Designing an antibody Fv against a MoaF-like protein

The target is a MoaF-like domain-containing protein from Flammeovirgaceae: MNKKDLAGKTLVYAYDNGESYQLDFEEKLVKWTCIAGSAKGYSGTEIYDFAEVAPDILFVSWLEKSREVVSAVFNLNTMKVFCSYVYEMEKHQWEGKIISFSGR

The starting Fv, with VH and VL each numbered sequentially: VH: EVQLVESGGGLVQPGGSLRLSCAASGFDFDRGTTHWVRQAPGKGLEWVAGIYIQSGNSYYADSVKGRFTISADTSKNTAYLQMNSLRAEDTAVYYCARSLSIHVYKLHYWGQGTLVTVSS VL: DIQMTQSPSSLSASVGDRVTITCRASQDIDKYLAWYQQKPGKAPKLLISWASRLRSGVPSRFSGSGSGTDFTLTISSLQPEDFATYYCQQAKDISVTFGQGTKVEIK

In silico complex, binder last:
């Protein structure tokens, strides 16, 4: 799977902290939306990097406007997500569950 | 250079209203969270309200729910605190403070504060 | 709400002393803990975030430790400019909360 195969697909996941997100993939851009939690309705659109690092294990990363670095692993075999979020040299690790991964 | 400048403080009678402003510059205003934190004379810091700038979702301390409203105007890079039904215990210096993240609520940037005095 | 309990409420110390301030959260906040310094008539300044990471420009005599519910701020050798009030703050929820503060006074 490459970025062309990812284009048009939607990924929904929820972190253990109660926040949920939707990623809408295009070939070069990803739109992220907070769909549950205190920041519900907050969104951004970013240039992303992608690799399928093993069968059905997706590595997605991007830089946000406030110089935040997001790196996430989506394991479609276990339906788990692991995220490293870096903001102002502080690294935060979050984990949770994949709810859906669907395409057009 | 990030700057936050509060204004609108003053003397007001109990039951009155006052609107505080926090003008922001030096960063992408649409990102992150803005907070109002107050400090009564000789007392500690008390969080009052917070807002996600882009989405407008707002949250309040129990002591001010129903009386205070936090808001933002992205066209003016300004956040507001509308304070209604003011009480003597609302007397404080009011600071605006900001995180540029929606995930981590460390308050990296602070204004100098504006004094609100509620007395007869 | 996550409640923050800070101890002591005040202390007296001399230049060169080691000072320790503790902070307890009412629930697990991981390392989402910040420390602030406030001098009279001034806004608070962020010293430490993520429990232990010094803000750029903060002297190395300041250190933070802890995770979960119990946290400590340490000043290894107190300087004249360190006489101030210190606050802990949980940074996990948008509804942030502060400890009641610790006033560090000259002995």
């Amino acid at each position: 799977m490459n970025k062309k195969d990812l284009a048009g697909k939607t990924l929904v996941y929820a972190y253990d902290n109660g926040e949920s997100y939707q990623l809408d993939f295009e070939e070069k851009l990803v739109k992220w939306t907070c769909i549950a939690g205190s920041a519900k309705g907050y969104s951004g659109t970013e240039i992303y990097d992608f690799a399928e690092v093993a069968p059905d294990i997706l590595f997605v990363s991007w830089l946000e406007k406030s110089r935040e670095v997001v790196s996430a692993v989506f394991n479609l075999n276990t339906m788990k997500v692991f995220c490293s979020y870096v903001y102002e040299m502080e690294k935060h690790q979050w984990e949770g569950k994949i709810i859906s991964f669907s395409g057009r | 250079e990030v700057q936050l400048v509060e204004s609108g403080g003053g003397l007001v009678q109990p039951g009155g209203s006052l609107r505080l402003s926090c003008a922001a510059s030096g960063f992408d205003f649409d990102r992150g969270t803005t907070h109002w934190v107050r400090q009564a004379p000789g007392k500690g810091l008390e969080w009052v309200a917070g807002i996600y700038i882009q989405s407008g979702n707002s949250y309040y301390a129990d002591s001010v729910k129903g009386r205070f409203t936090i808001s933002a105007d992205t066209s003016k890079n300004t956040a507001y605190l509308q304070m209604n039904s003011l009480r003597a215990e609302d007397t404080a210096v009011y600071y605006c403070a900001r995180s540029l993240s929606i995930h981590v609520y460390k308050l990296h940037y602070w204004g100098q504060g504006t004094l609100v005095t509620v007395s007869s | 709400d996550i409640q923050m309990t800070q101890s002591p409420s005040s202390l007296s110390a001399s230049v060169g002393d080691r000072v320790t301030i503790t902070c307890r959260a009412s629930q697990d906040i991981d390392k989402y803990l910040a420390w602030y310094q406030q001098k009279p008539g001034k806004a608070p300044k962020l010293l430490i975030s993520w429990a232990s990471r010094l803000r750029s420009g903060v002297p190395s005599r300041f250190s933070g430790s802890g995770s979960g519910t119990d946290f400590t701020l340490t000043i290894s050798s107190l300087q004249p400019e360190d006489f101030a009030t210190y606050y802990c703050q949980q940074a996990k929820d948008i509804s942030v909360t502060f400890g009641q503060g610790t006033k560090v006074e000259i002995k």

Every structure and change in binding described here is a computed prediction, not a measurement.

1. Q: Compare VH Y109I + VL W50Y with the starting design: which is predicted to bind more tightly? A: The starting design, by far, so it remains the running best. VL W50 in CDR-L2 lies against target E90 and H92, while VH Y109 only grazes target E88. Shrinking the broad tryptophan ring is the likelier cost, but the variant has no reliable pose to confirm it.

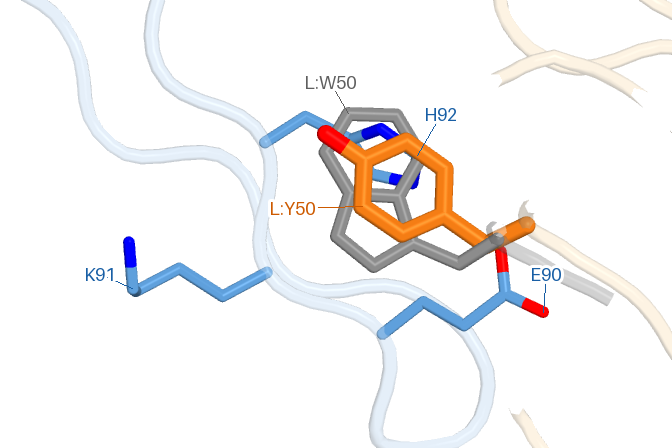
VL W50Y is shown with the old side chain gray, the new one orange, and target E90, K91 and H92 blue. The close-ups each come from a single predicted structure, whose polar contacts are dashed; the text counts only contacts that most of the models share.

2. Q: Would VH Y52N + VH Q54M be expected to bind less well than the running best? A: Yes, far less well. In CDR-H2, Y52 hydrogen-bonds to target S38 and covers target A39, while VH Q54 rests on target Y42 and bonds to the backbone of target S43. The variant cannot be placed with confidence, but asparagine offers less packing surface, and methionine lacks glutamine's hydrogen-bonding amide.

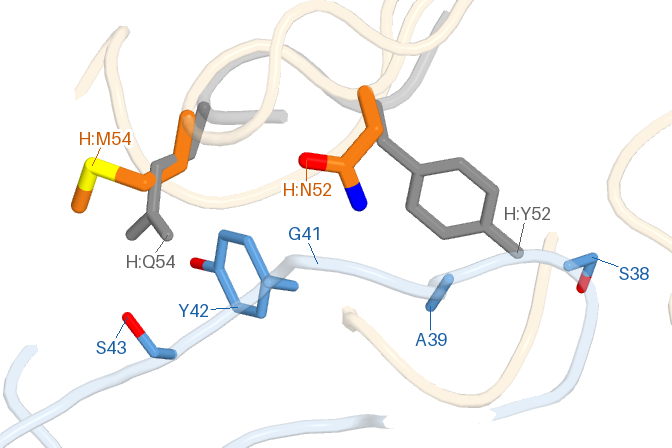
VH Y52N + VH Q54M is shown beside target S38, A39, Y42 and S43.

3. Q: What verdict would you give VH R31E + VH S55T + VH H103R + VL R55Q? A: Favourable; predicted binding goes up, and all four replacements enter the running best. In CDR-H3, R103 keeps the histidine's hydrogen bond to target Y21 and adds salt bridges to target E64 and E68. VH E31 gives up a salt bridge to target E46 but removes a positive charge beside target K65. VH T55 extends its packing from target Y42 to G41, and VL Q55 merely brushes target E90. Better charge matching plausibly helps, though no replacement is tested alone.

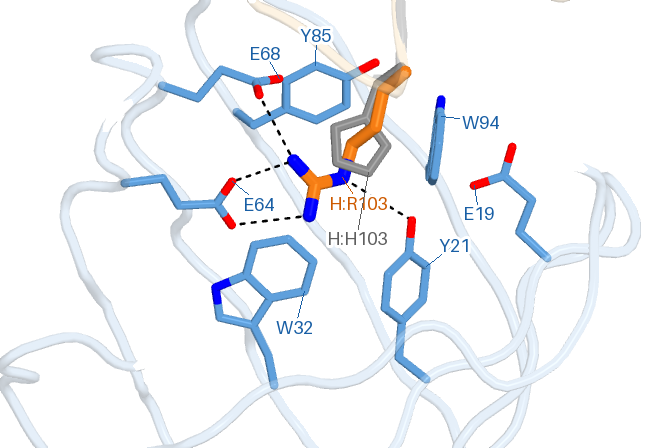
VH H103R is shown among target Y21, E64, E68, Y85 and W94.

4. Q: How would you describe the impact of VH Y52I + VH S101N on binding? A: Negligible, by prediction, so the running best stands. VH I52 loses the hydrogen bond to target S38 but still covers target A39 and Y42. VH N101 keeps a hydrogen bond to target E68 and adds one to target Y85. Bonds elsewhere both form and break, so gains may offset losses.

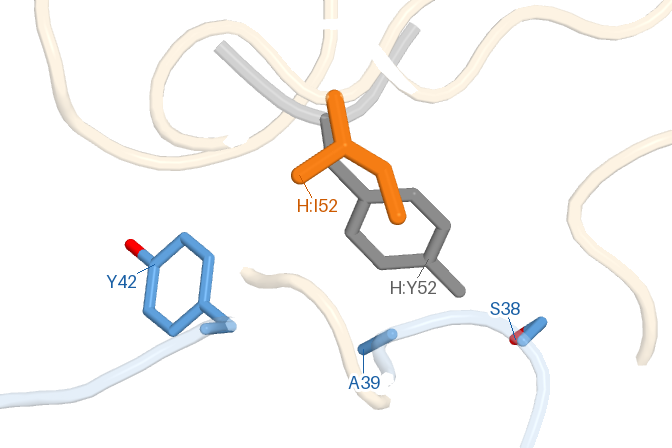
VH Y52I is shown with target S38, A39 and Y42.

5. Q: How would you rate VH G32Y + VH Y52A + VH S101E + VL I94V? A: Very harmful to predicted binding. No dependable pose emerges, so we can only reason from the old contacts. VH S101 bonds to target E68, where a glutamate would set acid against acid, and alanine at VH 52 removes the ring covering target S38, A39 and Y42.

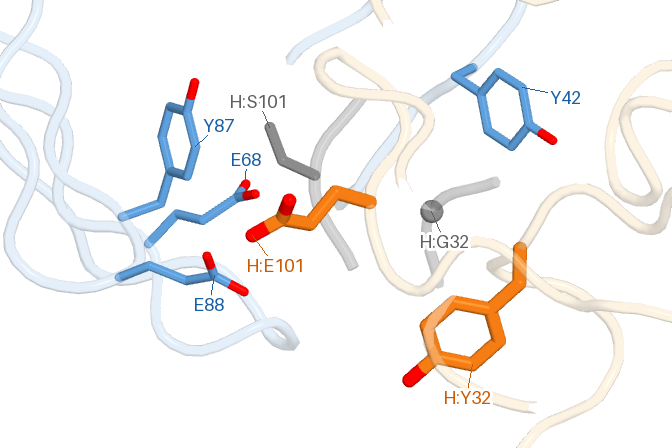
VH S101E + VH G32Y is shown near target Y42, E68, Y87 and E88.

6. Q: Compare VH G32Y + VH L100D with the running best: which should bind more tightly? A: The running best, in the model. VH Y32 retains the backbone hydrogen bond to target Y42 and adds contact with target S66. VH D100 still touches target Y87 but loses its backbone bond there and brings negative charge close to target E88. That repulsion may outweigh the added packing.

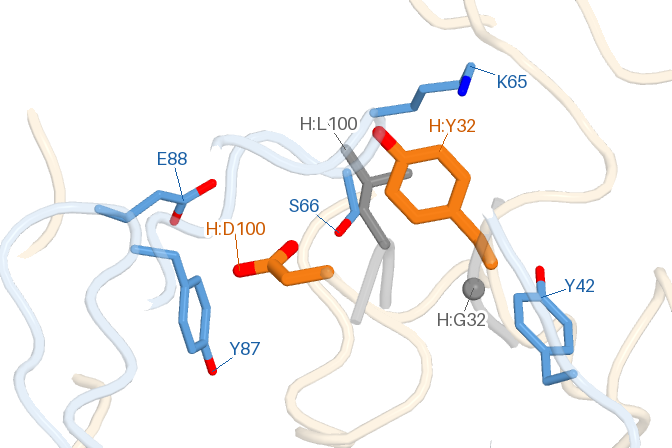
VH L100D + VH G32Y is shown with target Y42, S66, Y87 and E88.

7. Q: Would VH Y59D + VH V104P + VL S49R + VL R53P bind less well than the running best? A: Yes, predicted binding is much weaker, and the pose is uncertain. All four original residues make contacts: VH Y59 with target S38, VH V104 with target Y85, Y87 and H92, VL S49 with target E90, and VL R53 with target M89 and E90. The prolines may also distort their loops.

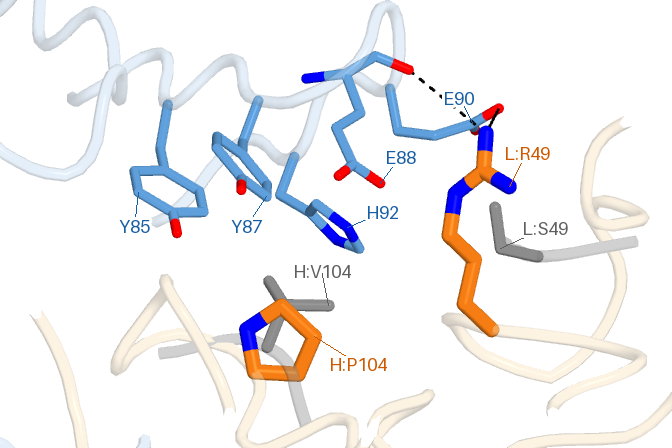
VL S49R + VH V104P is shown beside target Y85, Y87, E90 and H92.

8. Q: What is your verdict on VH N57L + VH S99G + VH S101R + VH R103G? A: Strongly unfavourable; computed binding falls sharply. VH G103 abandons the arginine's salt bridges to target E64 and E68 and its contacts with target Y21, Y85 and W94. VH L57 loses a hydrogen bond to the backbone of target K40. VH R101 does pair with target E68, but that apparently cannot cover the losses.

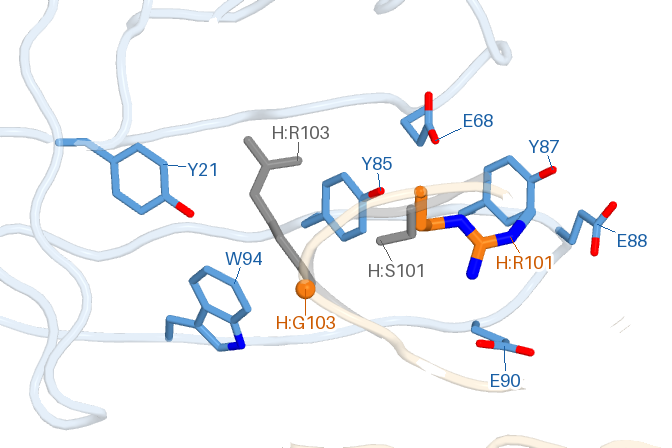
VH S101R + VH R103G is shown among target Y21, E68, Y85, Y87 and W94.

9. Q: What impact would you expect from VH S101Q + VH Y105G? A: A large negative one on modelled binding. VH Q101 presses against target E68 and Y87 without the hydrogen bonds that serine makes, and neighbouring VH L100 lets go of target Y87. Glutamine may be too long here. VH Y105 only skims target S38, but glycine in its place could loosen CDR-H3.

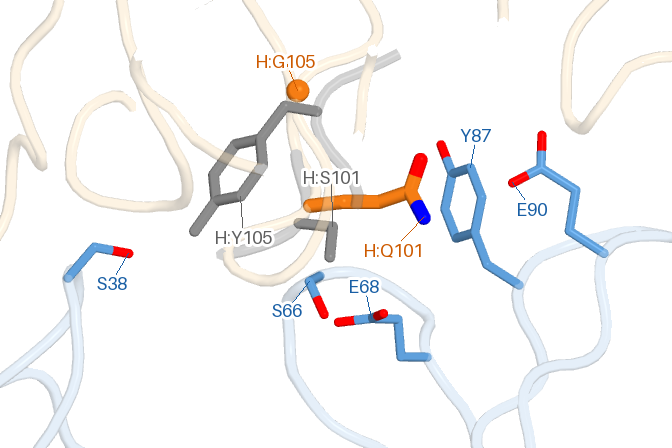
VH S101Q + VH Y105G is shown with target S38, E68 and Y87.

10. Q: How does VH R103F + VL S49N rate as a modification? A: Severely harmful, the prediction says. Phenylalanine might suit the aromatic neighbours of VH 103, but it cannot form salt bridges with target E64 and E68. The hydrogen bond from framework residue VL S49 to target E90 is also at risk. Without a trustworthy pose, both explanations remain inferences.

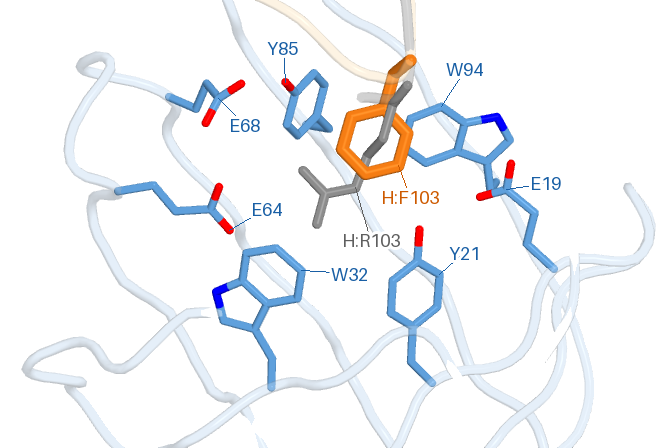
VH R103F is shown among target Y21, E64, E68, Y85 and W94.

11. Q: Set VH I102V against the running best: which is predicted to bind more tightly? A: The running best. This CDR-H3 isoleucine nestles against target W32, A39 and Y42, whereas valine reaches only target Y42. The replacement is made alone and removes just one carbon, suggesting that this hydrophobic patch needs the longer side chain to fill it.

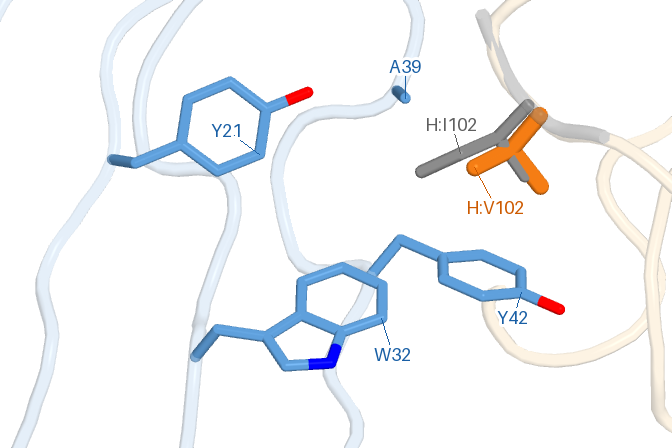
VH I102V is shown beside target Y21, W32, A39 and Y42.

12. Q: Would VH E31D + VH Y59L + VH R103Q + VL I94L bind less well than the running best? A: Yes, far less well by prediction, with no convincing placement on the target. Glutamine at VH 103 is polar but lacks the charge that complements target E64 and E68. Leucine at VH 59 cannot supply tyrosine's hydrogen bond to the backbone of target S38. Either loss could contribute.

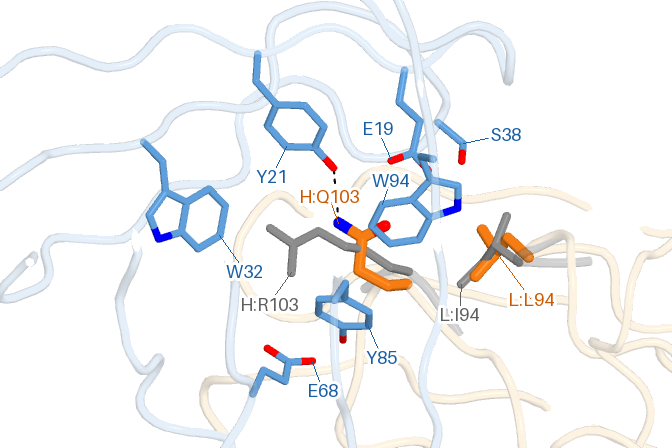
VH R103Q + VL I94L is shown with target Y21, S38, E68 and Y85.

13. Q: What verdict would you give VL I94F? A: Favourable; predicted binding rises, and this variant becomes the running best. Its own contacts do not explain why, since either residue at this CDR-L3 position hardly reaches target S38. The effect may be indirect: VH Y105 gains a hydrogen bond to target S38 and VH R103 settles against target Y21, although contacts with target E88 and M89 are lost.

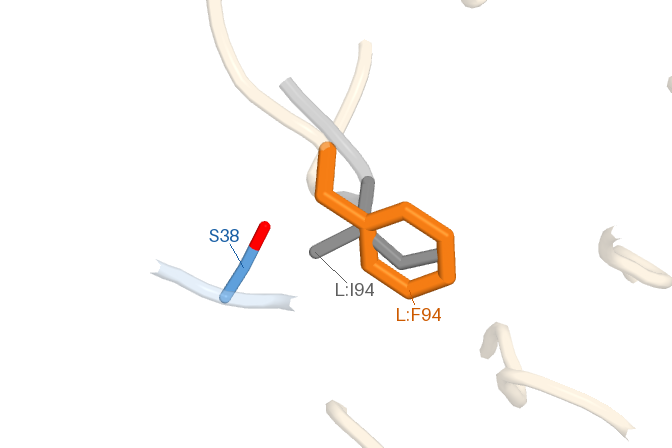
VL I94F is shown near target S38.

14. Q: How would you describe the impact of VH Y52S? A: Strongly negative for computed binding. Serine still touches target Y42 but loses the packing on target S38 and A39, along with the hydrogen bond to the former. Nearby VH N57 also loses its bond to the backbone of target S38. A hydroxyl on so short a side chain seems no substitute for tyrosine's bulk.

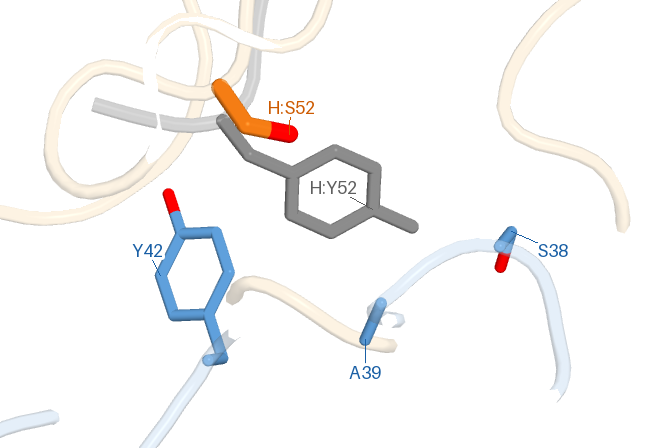
VH Y52S is shown with target S38, A39 and Y42.

15. Q: How would you rate VH K106F + VL R53N? A: Beneficial to predicted binding, and both replacements join the running best. VH F106 surrenders the lysine's salt bridge to target E90 and only lightly touches target Y87 and E88. However, VL K31 now pairs with target E90, VL N53 bonds to the backbone of target E88, and VL S49 and VH H108 gain contacts with that same glutamate. The benefit may come from this rearrangement around the target's acidic loop, and neither replacement can claim it alone.

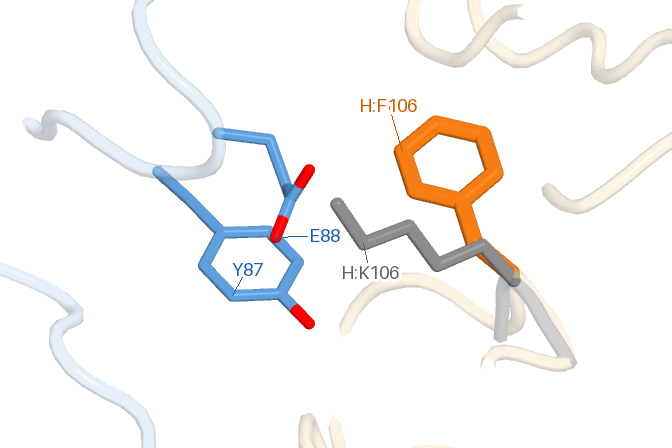
VH K106F is shown by target Y87 and E88, with the old binder laid onto the new pose.

16. Q: Compare VH T33L + VL N53R + VL F94I + VL V96L with the running best: which binds more tightly in the model? A: The running best, by a wide margin. VL R53 keeps the backbone bond to target E88 and even adds packing, but VH R103 loses a salt bridge it has acquired with target E19. VL F94I undoes an earlier gain. Neither VH 33 nor VL 96 makes lasting target contact, so their larger side chains may act by shifting the loops.

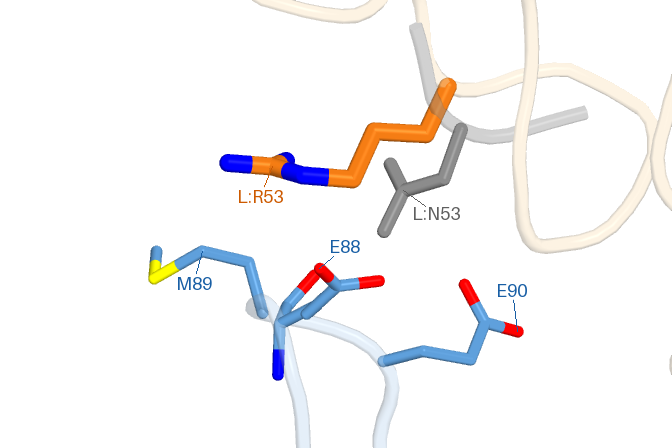
VL N53R is shown beside target E88, M89 and E90.

17. Q: Would VH E31Y + VH S101F + VL K31D + VL S95T be expected to bind less well than the running best? A: Yes, much less well, and its pose is unresolved. VH E31Y removes the charge that pairs with target K65, VL K31D reverses the charge facing target E90, and VH S101F puts a bulky ring where serine bonds to target E68. Any of these could be costly.

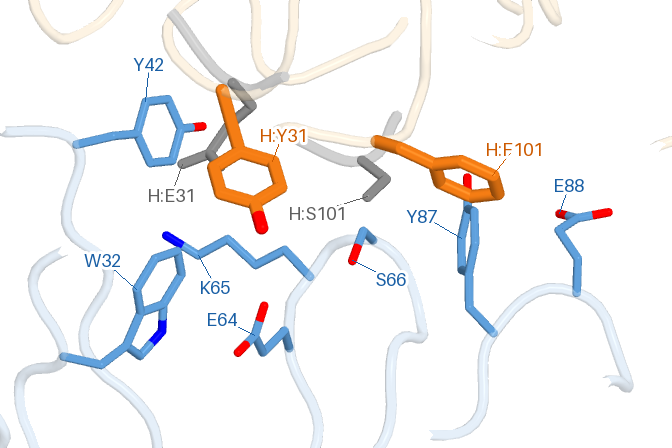
VH S101F + VH E31Y is overlaid on the earlier design's pose near target Y42, K65 and Y87.

18. Q: What is your verdict on VH Y52K? A: Very unfavourable; predicted binding drops steeply. Lysine reaches the backbone of target S38 and touches target Y42, but no longer covers target A39. VH N57 and VH Y59 also lose their hydrogen bonds to the backbone of that target loop. Length alone apparently cannot replace the ring's nonpolar surface.

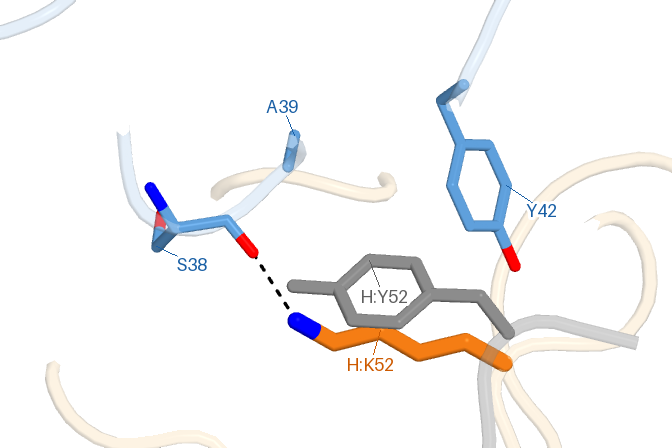
VH Y52K is shown with target S38, A39 and Y42.

The best design overall is variant 15, which carries VH R31E + VH S55T + VH H103R + VH K106F + VL R53N + VL R55Q + VL I94F. It is predicted to bind far better than the starting design, and its interface is modelled with confidence.

Its sequence: VH: EVQLVESGGGLVQPGGSLRLSCAASGFDFDEGTTHWVRQAPGKGLEWVAGIYIQTGNSYYADSVKGRFTISADTSKNTAYLQMNSLRAEDTAVYYCARSLSIRVYFLHYWGQGTLVTVSS VL: DIQMTQSPSSLSASVGDRVTITCRASQDIDKYLAWYQQKPGKAPKLLISWASNLQSGVPSRFSGSGSGTDFTLTISSLQPEDFATYYCQQAKDFSVTFGQGTKVEIK

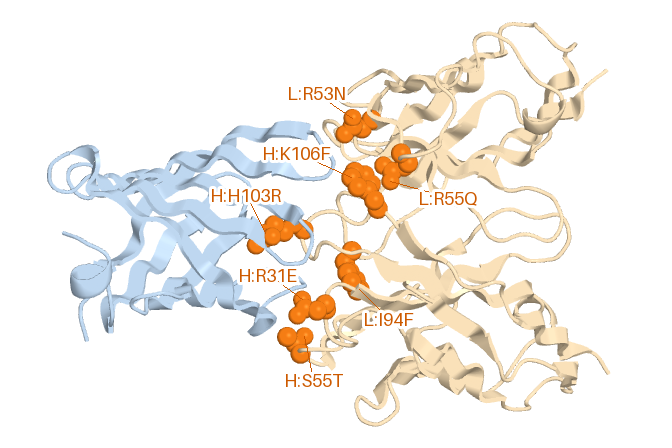
The whole final complex is shown with the target pale blue, the binder pale orange, and side chains that differ from the start as orange spheres.

So what does this target want from a binder? In CDR-H3, the predictions favour arginine at VH 103, where it meets target E19, E64 and E68 while lying against target Y21 and Y85. Every variant that removes it fares far worse, though each also carries other replacements. Beside it, they favour isoleucine at VH 102 against target W32 and Y42, and a small hydrogen-bonding residue at VH 101, serine or perhaps asparagine, for target E68.

In CDR-H2, they favour nonpolar bulk at VH 52. Tyrosine covers target A39, as does isoleucine in the tolerated variant with VH S101N, whereas serine and lysine do not. VH Q54, N57 and Y59 supply hydrogen bonds to the target's backbone. Elsewhere, the preferred design sets VH E31 against target K65, VL K31 against target E90, neutral polar residues at VL 49, 53 and 55 around target E88, and the broad ring of VL W50 across target Y85, Y87 and H92. Phenylalanine at VL 94 helps, apparently indirectly.

The predictions argue against acids at VH 100, VH 101 or VL 31, which face target glutamates, against trimming the hydrophobic contacts, and, less certainly, against introducing glycine or proline into CDR-H3.